Scientist: The target is a bacterial PIN domain-containing protein: MKIEDYLIQGKKLFLDTAPVIYYVENNPQYQSLVNYVFENLDSGLLSAVTSPITLSECLVYPYRLGLTELKEDFIDLIVSGVNVEFIQIDELIAKQASQLRAKYNLALLDSLQISVAIVAKCDVFLTNDIQLKRVTELPILVLSDFLAGGKNG

The starting minibinder is: MRLSKRQRRSRRLKRRIEERSELALFVMSFILFRKKHGPGAEAEFREWYRENYGDSDFDDVDLE

Co-folded model of the target and the binder:
Amino acid sequence: MKIEDYLIQGKKLFLDTAPVIYYVENNPQYQSLVNYVFENLDSGLLSAVTSPITLSECLVYPYRLGLTELKEDFIDLIVSGVNVEFIQIDELIAKQASQLRAKYNLALLDSLQISVAIVAKCDVFLTNDIQLKRVTELPILVLSDFLAGGKNG
Amino acid sequence: MRLSKRQRRSRRLKRRIEERSELALFVMSFILFRKKHGPGAEAEFREWYRENYGDSDFDDVDLE
């Protein structure tokens, strides 16, 4: 299966931290996959959801090292990106994240990310963390499954 | 041609990605490495980075 088979017109996807990082850094291994995603966000074929967790994880080292241009790039993409909706974390999301964490023994930040995706009614969750595949509330797309020679076929 | 504010930002970002410095790649690789391996991962990260991308010029960058 190719990633294009899951990401068809009208789909809304949640962007975990890794896809965002891979795109912004022009990652040699993942660039074709993440470029497909972000080009189709630009065109409107897809829409996306991000959260304050993605933002916070991306901004630590731009702040620490004074990388102002990189900081601006992450903000422009995560908060203000084309066809991107930046969703705040509220009480409902927090309670549901606790239920997901109790059910799946997820790291707290992962449970919050999945909770945002569910509440925002995302069709898929895009990540590179294979541990999240045990979650069944929505389809989890793991980027490494789509690399050439990947186990996804 | 009418480009939205968000579309202009996206085009600018794409151009900056092509010009992305090695320091930015190094730092962003560490973000993901630390997320996976937890705090105190800097020495392991530097060995992993050398194995995957070669030696870096960033021995003096304080990651943690």

Colleague: Every structure and every effect on binding here comes from computation, not experiment.

Scientist: The first trial makes the binder swaps Lys14→Asn, Ile17→His and Leu63→Glu. In helix 1, Lys14 forms a salt bridge with target Asp42, and Ile17 rests against target Tyr23, Val24 and Asn26. In the tail, Leu63 makes backbone hydrogen bonds to target Tyr61 and Arg64. Does the variant outperform the start, our reference?

Colleague: No, it is predicted to underperform badly. Losing the salt bridge and adding charge to the tail may both hurt, but there is no reliable pose to check.

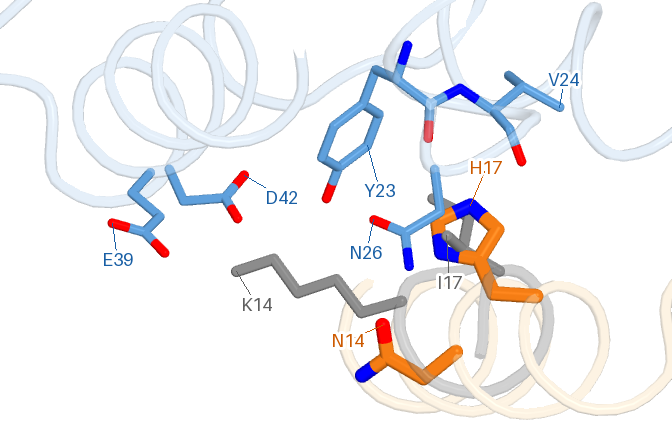
Binder Ile17→His and Lys14→Asn near target Tyr23, Val24 and Asp42, with old side chains gray, new ones orange and target residues blue. Throughout, dashed lines are the polar contacts of just the one model drawn; the text goes by what most predictions agree on, which may be fewer bonds.

Scientist: Binder Arg12 grazes target Asp76, while Ile31, in helix 2, sits against target Ile21 and Tyr61. How would Arg12→Tyr with Ile31→Lys change engagement?

Colleague: Predicted engagement weakens sharply, and the new contacts are uncertain. Lysine would put a charge against nonpolar side chains, a plausible cost, though the swaps aren't separated.

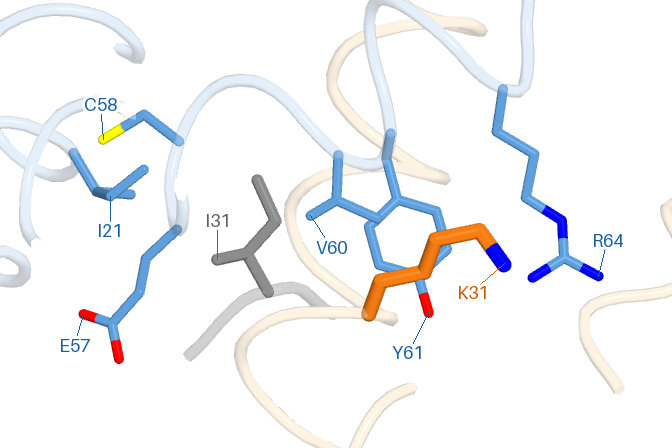
Binder Ile31→Lys, laid onto the earlier design's pose, near target Ile21 and Tyr61.

Scientist: Binder Arg16 lies against target Glu69 and pairs with Asp73, and Ile17 covers the target's Val24 patch. How does Arg16→Lys with Ile17→Met rank?

Colleague: Below the reference in predicted binding, without a dependable pose. Lysine keeps the charge, so arginine's broader hydrogen bonding or the shape at position 17 may matter.

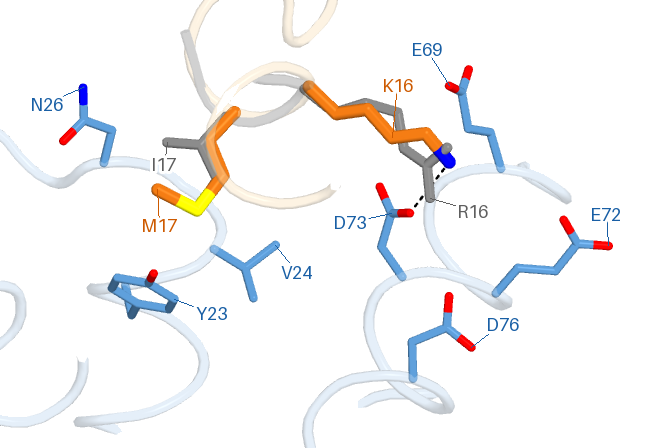
Binder Arg16→Lys and Ile17→Met near target Val24, Glu69 and Asp73.

Scientist: What do Ile17→Val, Leu25→Met and Leu63→Met do to the bound state? Binder Leu25, in helix 2, touches target Glu25; Ile17 meets the target's Val24 patch, and Leu63 its Tyr61 and Arg64.

Colleague: The modelled bound state is greatly destabilised. All three stay hydrophobic, which suggests shape matters, but no trustworthy contacts show where.

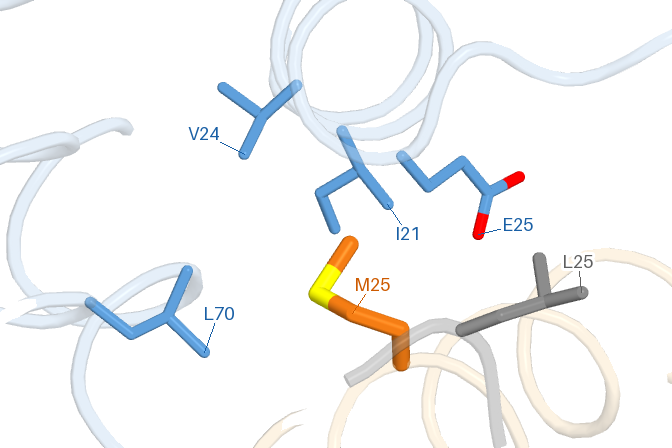
Binder Leu25→Met near target Val24 and Glu25.

Scientist: In helix 1, binder Ser10 hydrogen-bonds to target Asp42, and Leu13 leans on target Asp73 and Leu77. Does Ser10→Leu with Leu13→Lys beat the reference?

Colleague: No, it is expected to bind worse, and its placement is unclear. Leucine cannot replace serine's hydroxyl, and lysine probably suits target Leu77 poorly.

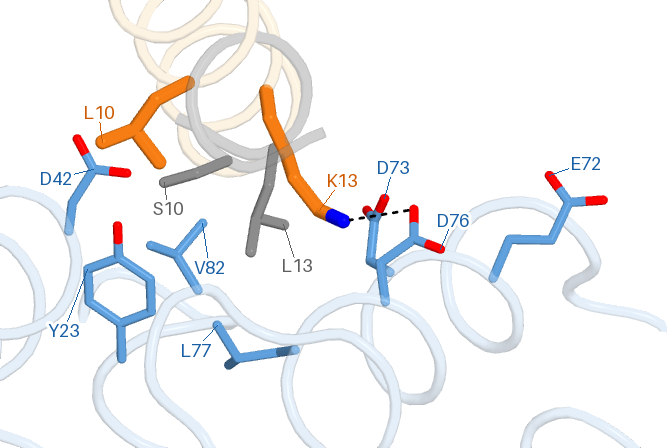
Binder Leu13→Lys and Ser10→Leu near target Asp42, Asp73 and Leu77.

Scientist: How would Arg9→Val, Arg12→Tyr and Arg34→Leu affect engagement? Binder Arg9 contacts target Asp76, Arg12 brushes it, and Arg34 in helix 2 just reaches target Tyr61.

Colleague: They weaken predicted engagement. The pose is unresolved, but removing positive charge beside an acidic target helix is a likely cost.

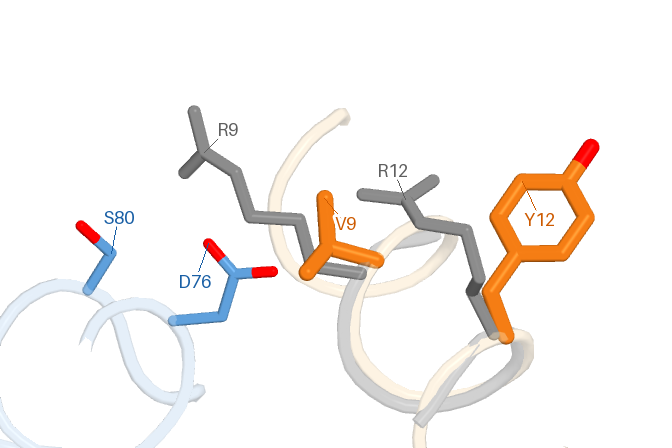
Binder Arg9→Val and Arg12→Tyr near target Asp76 and Ser80.

Scientist: Where does Ser10→Tyr with Ile31→Leu rank? The binder's serine bonds to target Asp42, and its isoleucine meets target Ile21 and Tyr61.

Colleague: Far below the reference in the predictions. Tyrosine may be too bulky, or leucine's branching may fit badly; without a firm pose, both remain guesses.

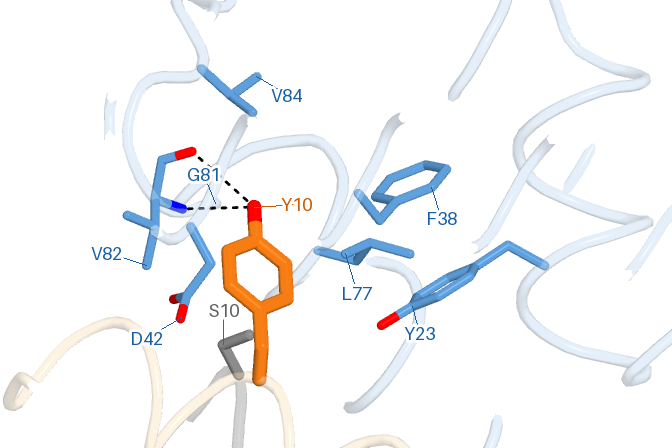
Binder Ser10→Tyr near target Phe38, Asp42 and Leu77.

Scientist: Binder Arg20, between the helices, bonds to target Val24's backbone and pairs with Asp73. Binder Met28, in helix 2, nestles among target Val24, Glu25, Leu70 and Phe74. What is the impact of Arg20→Met with Met28→Leu?

Colleague: The computed bound state is strongly destabilised, with no settled pose. Methionine cannot make arginine's polar links, and branched leucine may fit less well than flexible methionine.

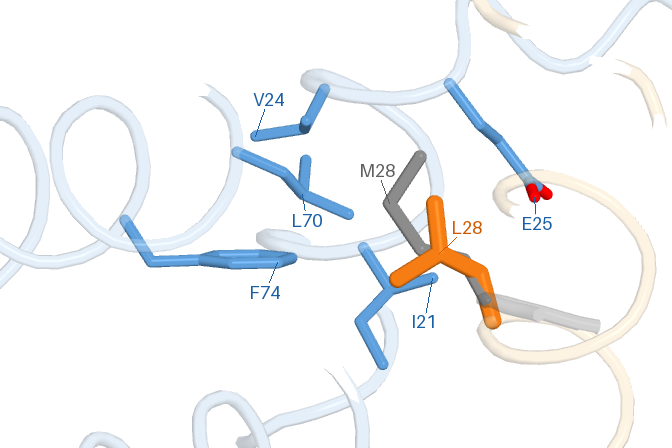
Binder Met28→Leu near target Val24, Leu70 and Phe74.

Scientist: Binder Arg6 lies on target Ser80 and Val82 and bonds to the target backbone at Gly81 and Val84. Binder Leu13 meets target Asp73 and Leu77, and Ile17 the target's Val24 patch. Do Arg6→Lys, Leu13→Ile and Ile17→Ser outperform the reference?

Colleague: Yes, by a large predicted margin, so all three carry forward as the new reference. Lys6 only skims the target, Ile13 adds target Asp76, and Ser17 keeps just target Val24. Binder Lys14 trades target Asp42 for Tyr23 and Asn26, while binder Gln7 bonds to target Asp42's backbone. Binder Asp62 loses its salt bridge to target Arg64. Perhaps the small serine makes room for Lys14, but no swap is isolated.

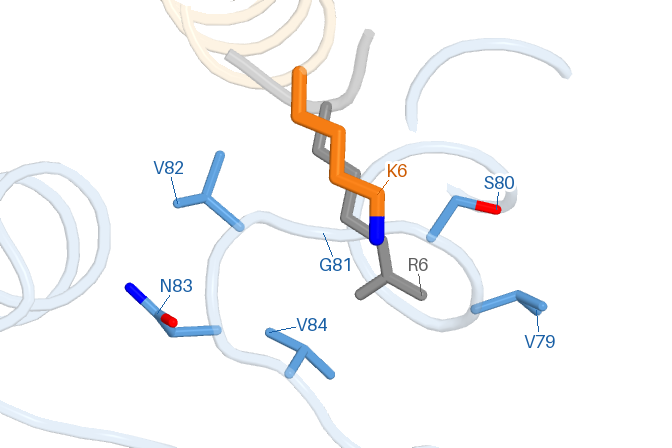
Binder Arg6→Lys near target Ser80, Gly81 and Val82.

Scientist: How would Lys6→Met, Ile13→His and Lys35→Arg change engagement? Binder Lys6 skims target Ser80 to Val82, and Ile13 sits on target Asp73, Asp76 and Leu77. Lys35, in helix 2, touches target Thr17 and pairs with Glu57.

Colleague: Modelled engagement is much weaker, and the contacts can't be trusted. Histidine's polar ring may suit target Leu77 poorly, or arginine may crowd the lysine's site.

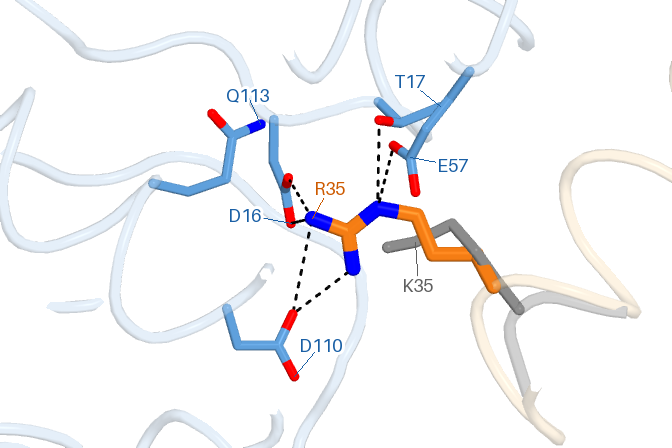
Binder Lys35→Arg near target Thr17, Glu57 and Asp110.

Scientist: How should Lys6→Thr with Arg20→Leu rank? Binder Lys6 has only light contact around target Ser80, while Arg20 now links target Val24's backbone, Glu69 and Asp73.

Colleague: Far below the reference in computed binding, with an uncertain pose. Arg20's replacement again accompanies a large drop, suggesting its polar links matter, though it never changes alone.

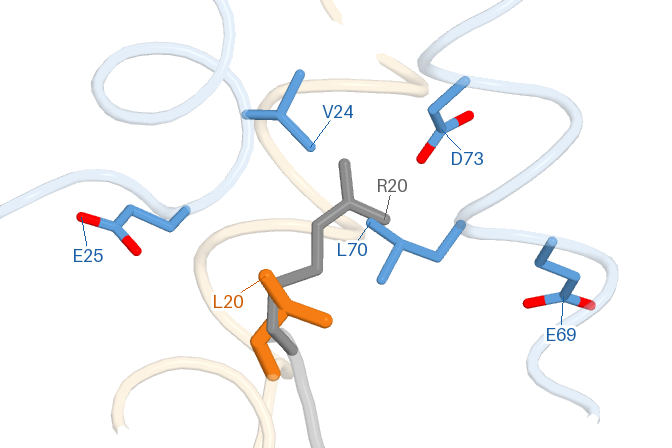
Binder Arg20→Leu near target Val24, Glu69 and Asp73.

Scientist: Binder Leu32, in helix 2, fits against target Ala18, Ile21 and Tyr22, and Lys6 brushes the target's Val82 loop. How do Lys6→Ala and Leu32→Tyr affect the bound state?

Colleague: It is predicted to be severely destabilised. No clear pose emerges, but tyrosine may be too large and polar for that hydrophobic patch.

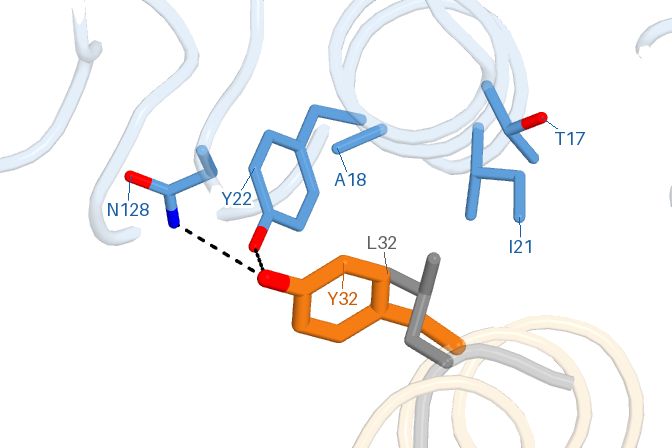
Binder Leu32→Tyr near target Ala18, Ile21 and Tyr22.

Scientist: Early in helix 2, binder Ala24 scarcely reaches target Leu67 and Leu70, and Leu25 rests on target Glu25. Does Ala24→Met with Leu25→Lys do better?

Colleague: No, it underperforms in the predictions. Met24 settles against target Leu70, but Lys25 hardly meets Glu25 despite their opposite charges. Binder Met28 loses target Ile21, and Leu63 its bond to target Arg64. Those losses may outweigh the gains, which include a bond from binder Arg34 to target Tyr61.

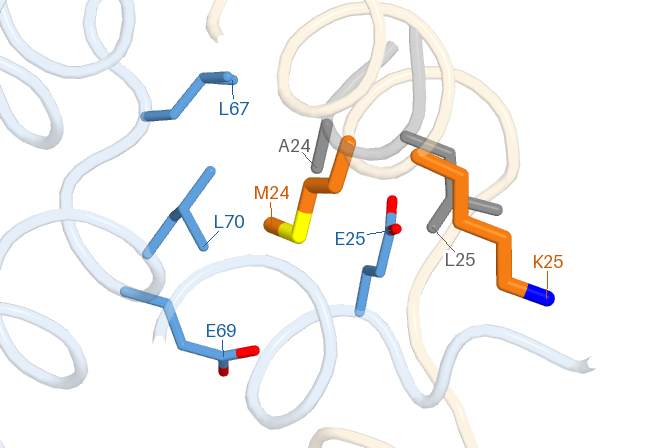
Binder Ala24→Met and Leu25→Lys near target Glu25, Leu67 and Leu70.

Scientist: Binder Glu22, near the start of helix 2, has no lasting target contact, and Val61 in the tail touches target Leu65. What happens to engagement with Glu22→Pro and Val61→Leu?

Colleague: Predicted engagement strengthens, and both swaps join the reference. The contacts don't explain it: Pro22 stays clear and Leu61 still meets target Leu65. Proline may steady the helix's start, removing an acid may suit this acidic target, or leucine may fit more snugly.

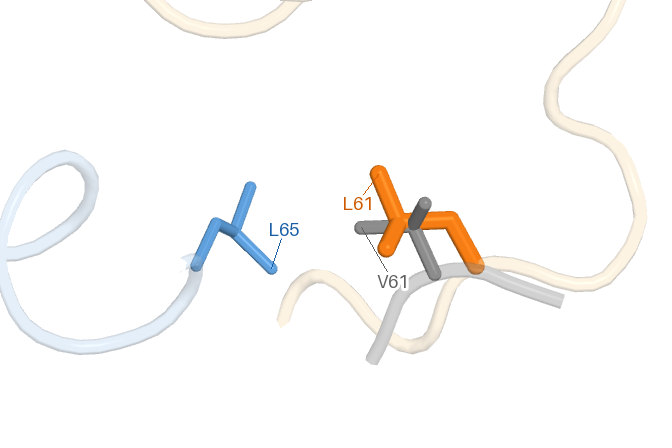
Binder Val61→Leu beside target Leu65.

Scientist: Where does Glu18→Gln with Leu61→Ile rank? Binder Glu18, in helix 1, grazes target Asn26, and Leu61 lies on target Leu65.

Colleague: About level in predicted binding, so the reference stays. Both new residues keep those contacts. Binder Gln7 and Lys14 lose hydrogen bonds to target Asp42 and Asn26, possibly offset by a backbone bond from binder Asp62 to target Arg64.

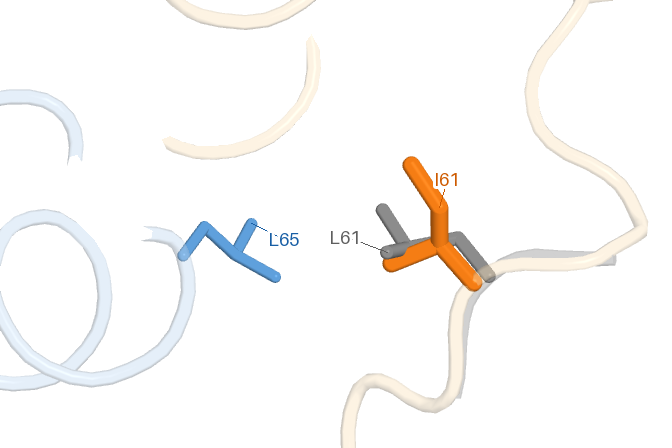
Binder Leu61→Ile beside target Leu65.

Scientist: Binder Arg12 now pairs with target Asp76, and Arg16 with target Glu69, Glu72 and Asp73. Binder Lys14 touches target Tyr23 and bonds to Asn26 and Asn35. What do Arg12→Val, Lys14→Ile and Arg16→Tyr do to the bound state?

Colleague: They heavily destabilise the modelled complex. Val12 barely reaches target Asp73, Ile14 has no steady partner, and Tyr16 lies on target Glu69 and Asp73 without salt bridges. Packing apparently cannot replace charge pairing and hydrogen bonds here.

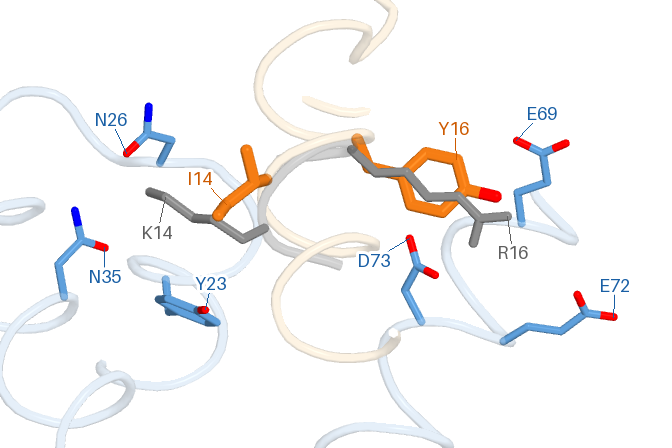
Binder Arg16→Tyr and Lys14→Ile near target Tyr23, Asn26, Glu69 and Asp73.

Scientist: Do Arg12→Lys, Ile31→Val and Glu64→Met outperform the reference? Binder Arg12 pairs with target Asp76, Ile31 meets target Ile21, Cys58 and Tyr61, and the terminal Glu64 brushes target Arg64.

Colleague: No, the two designs are predicted to perform alike, and the reference stands. Lys12 loses the salt bridge and Val31 loses target Cys58, while Met64 lies against target Arg64. Either those losses are cheap or new packing compensates.

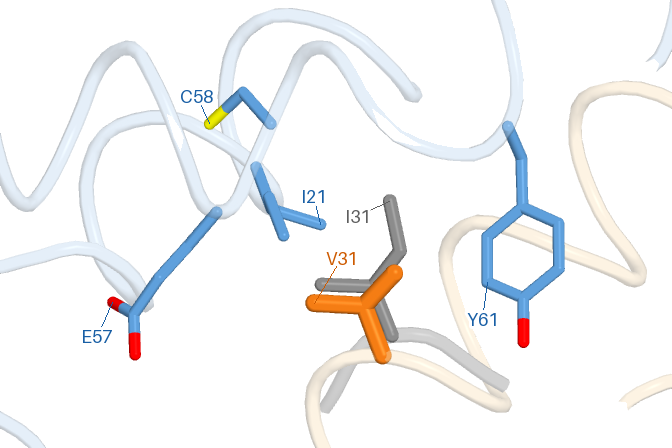
Binder Ile31→Val near target Ile21, Cys58 and Tyr61.

Scientist: How would Ile13→Leu, Ser17→Ile and Met28→Ile change engagement? Binder Ile13 touches target Asp73, Asp76 and Leu77, Ser17 target Val24, and Met28 target Ile21, Val24, Glu25, Leu70 and Phe74.

Colleague: Computed engagement weakens. Ile28 keeps methionine's partners, but Leu13 loses target Asp76, and Ile17 reclaims target Tyr23 and Asn26 as binder Lys14 loses them. That fits competition between positions 14 and 17, though the other swaps may contribute.

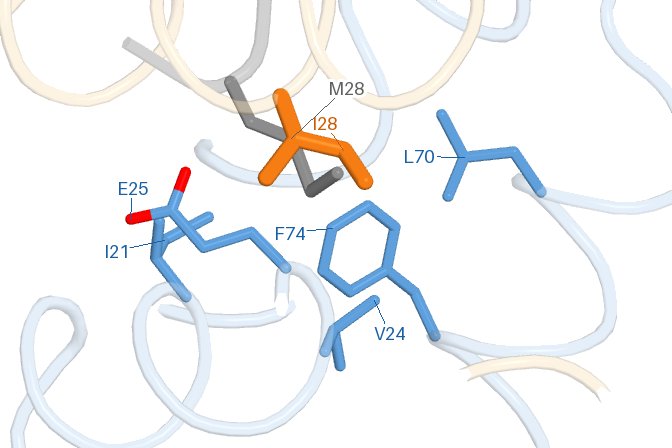
Binder Met28→Ile near target Ile21, Leu70 and Phe74.

Scientist: Which design ranks best overall?

Colleague: The one carrying Arg6→Lys, Leu13→Ile, Ile17→Ser, Glu22→Pro and Val61→Leu, predicted to bind far better than the start: MRLSKKQRRSRRIKRRSEERSPLALFVMSFILFRKKHGPGAEAEFREWYRENYGDSDFDDLDLE

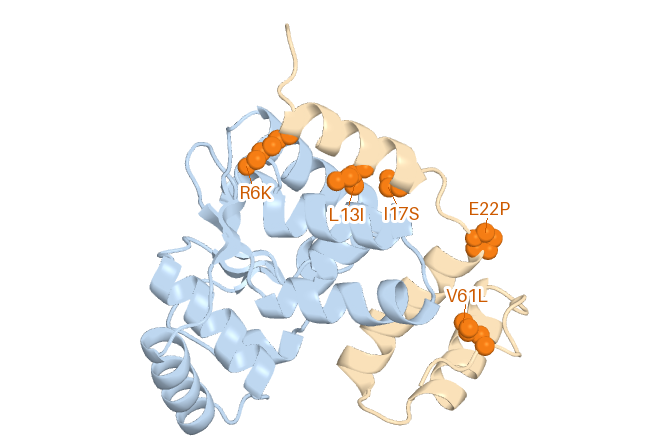
The whole final complex, with the target pale blue, the binder pale orange and side chains that differ from the start as orange spheres.

Scientist: What does this target want from a binder?

Colleague: The predictions favor positive charge facing the target's acidic stretch from Glu69 to Asp76, especially binder Arg16 and Arg20. Nearby, they favor binder Ile13 against target Leu77, Ser10 bonding to target Asp42, and a small Ser17, with Lys14 reaching target Tyr23 and Asn26.

On helix 2, they favor medium-sized hydrophobic side chains: binder Met28, Ile31 and Leu32 around target Ile21. Binder Val27 and Phe30 cover target Tyr61, and Lys35 pairs with target Glu57 and Asp110. Binder Pro22 does well alongside leucine or isoleucine at 61, against target Leu65.

They disfavor stripping the binder's basic residues, putting charged or bulky polar groups at its positions 13, 31 and 32, and enlarging Ser10. Because every trial combines swaps, each single-position preference remains an inference.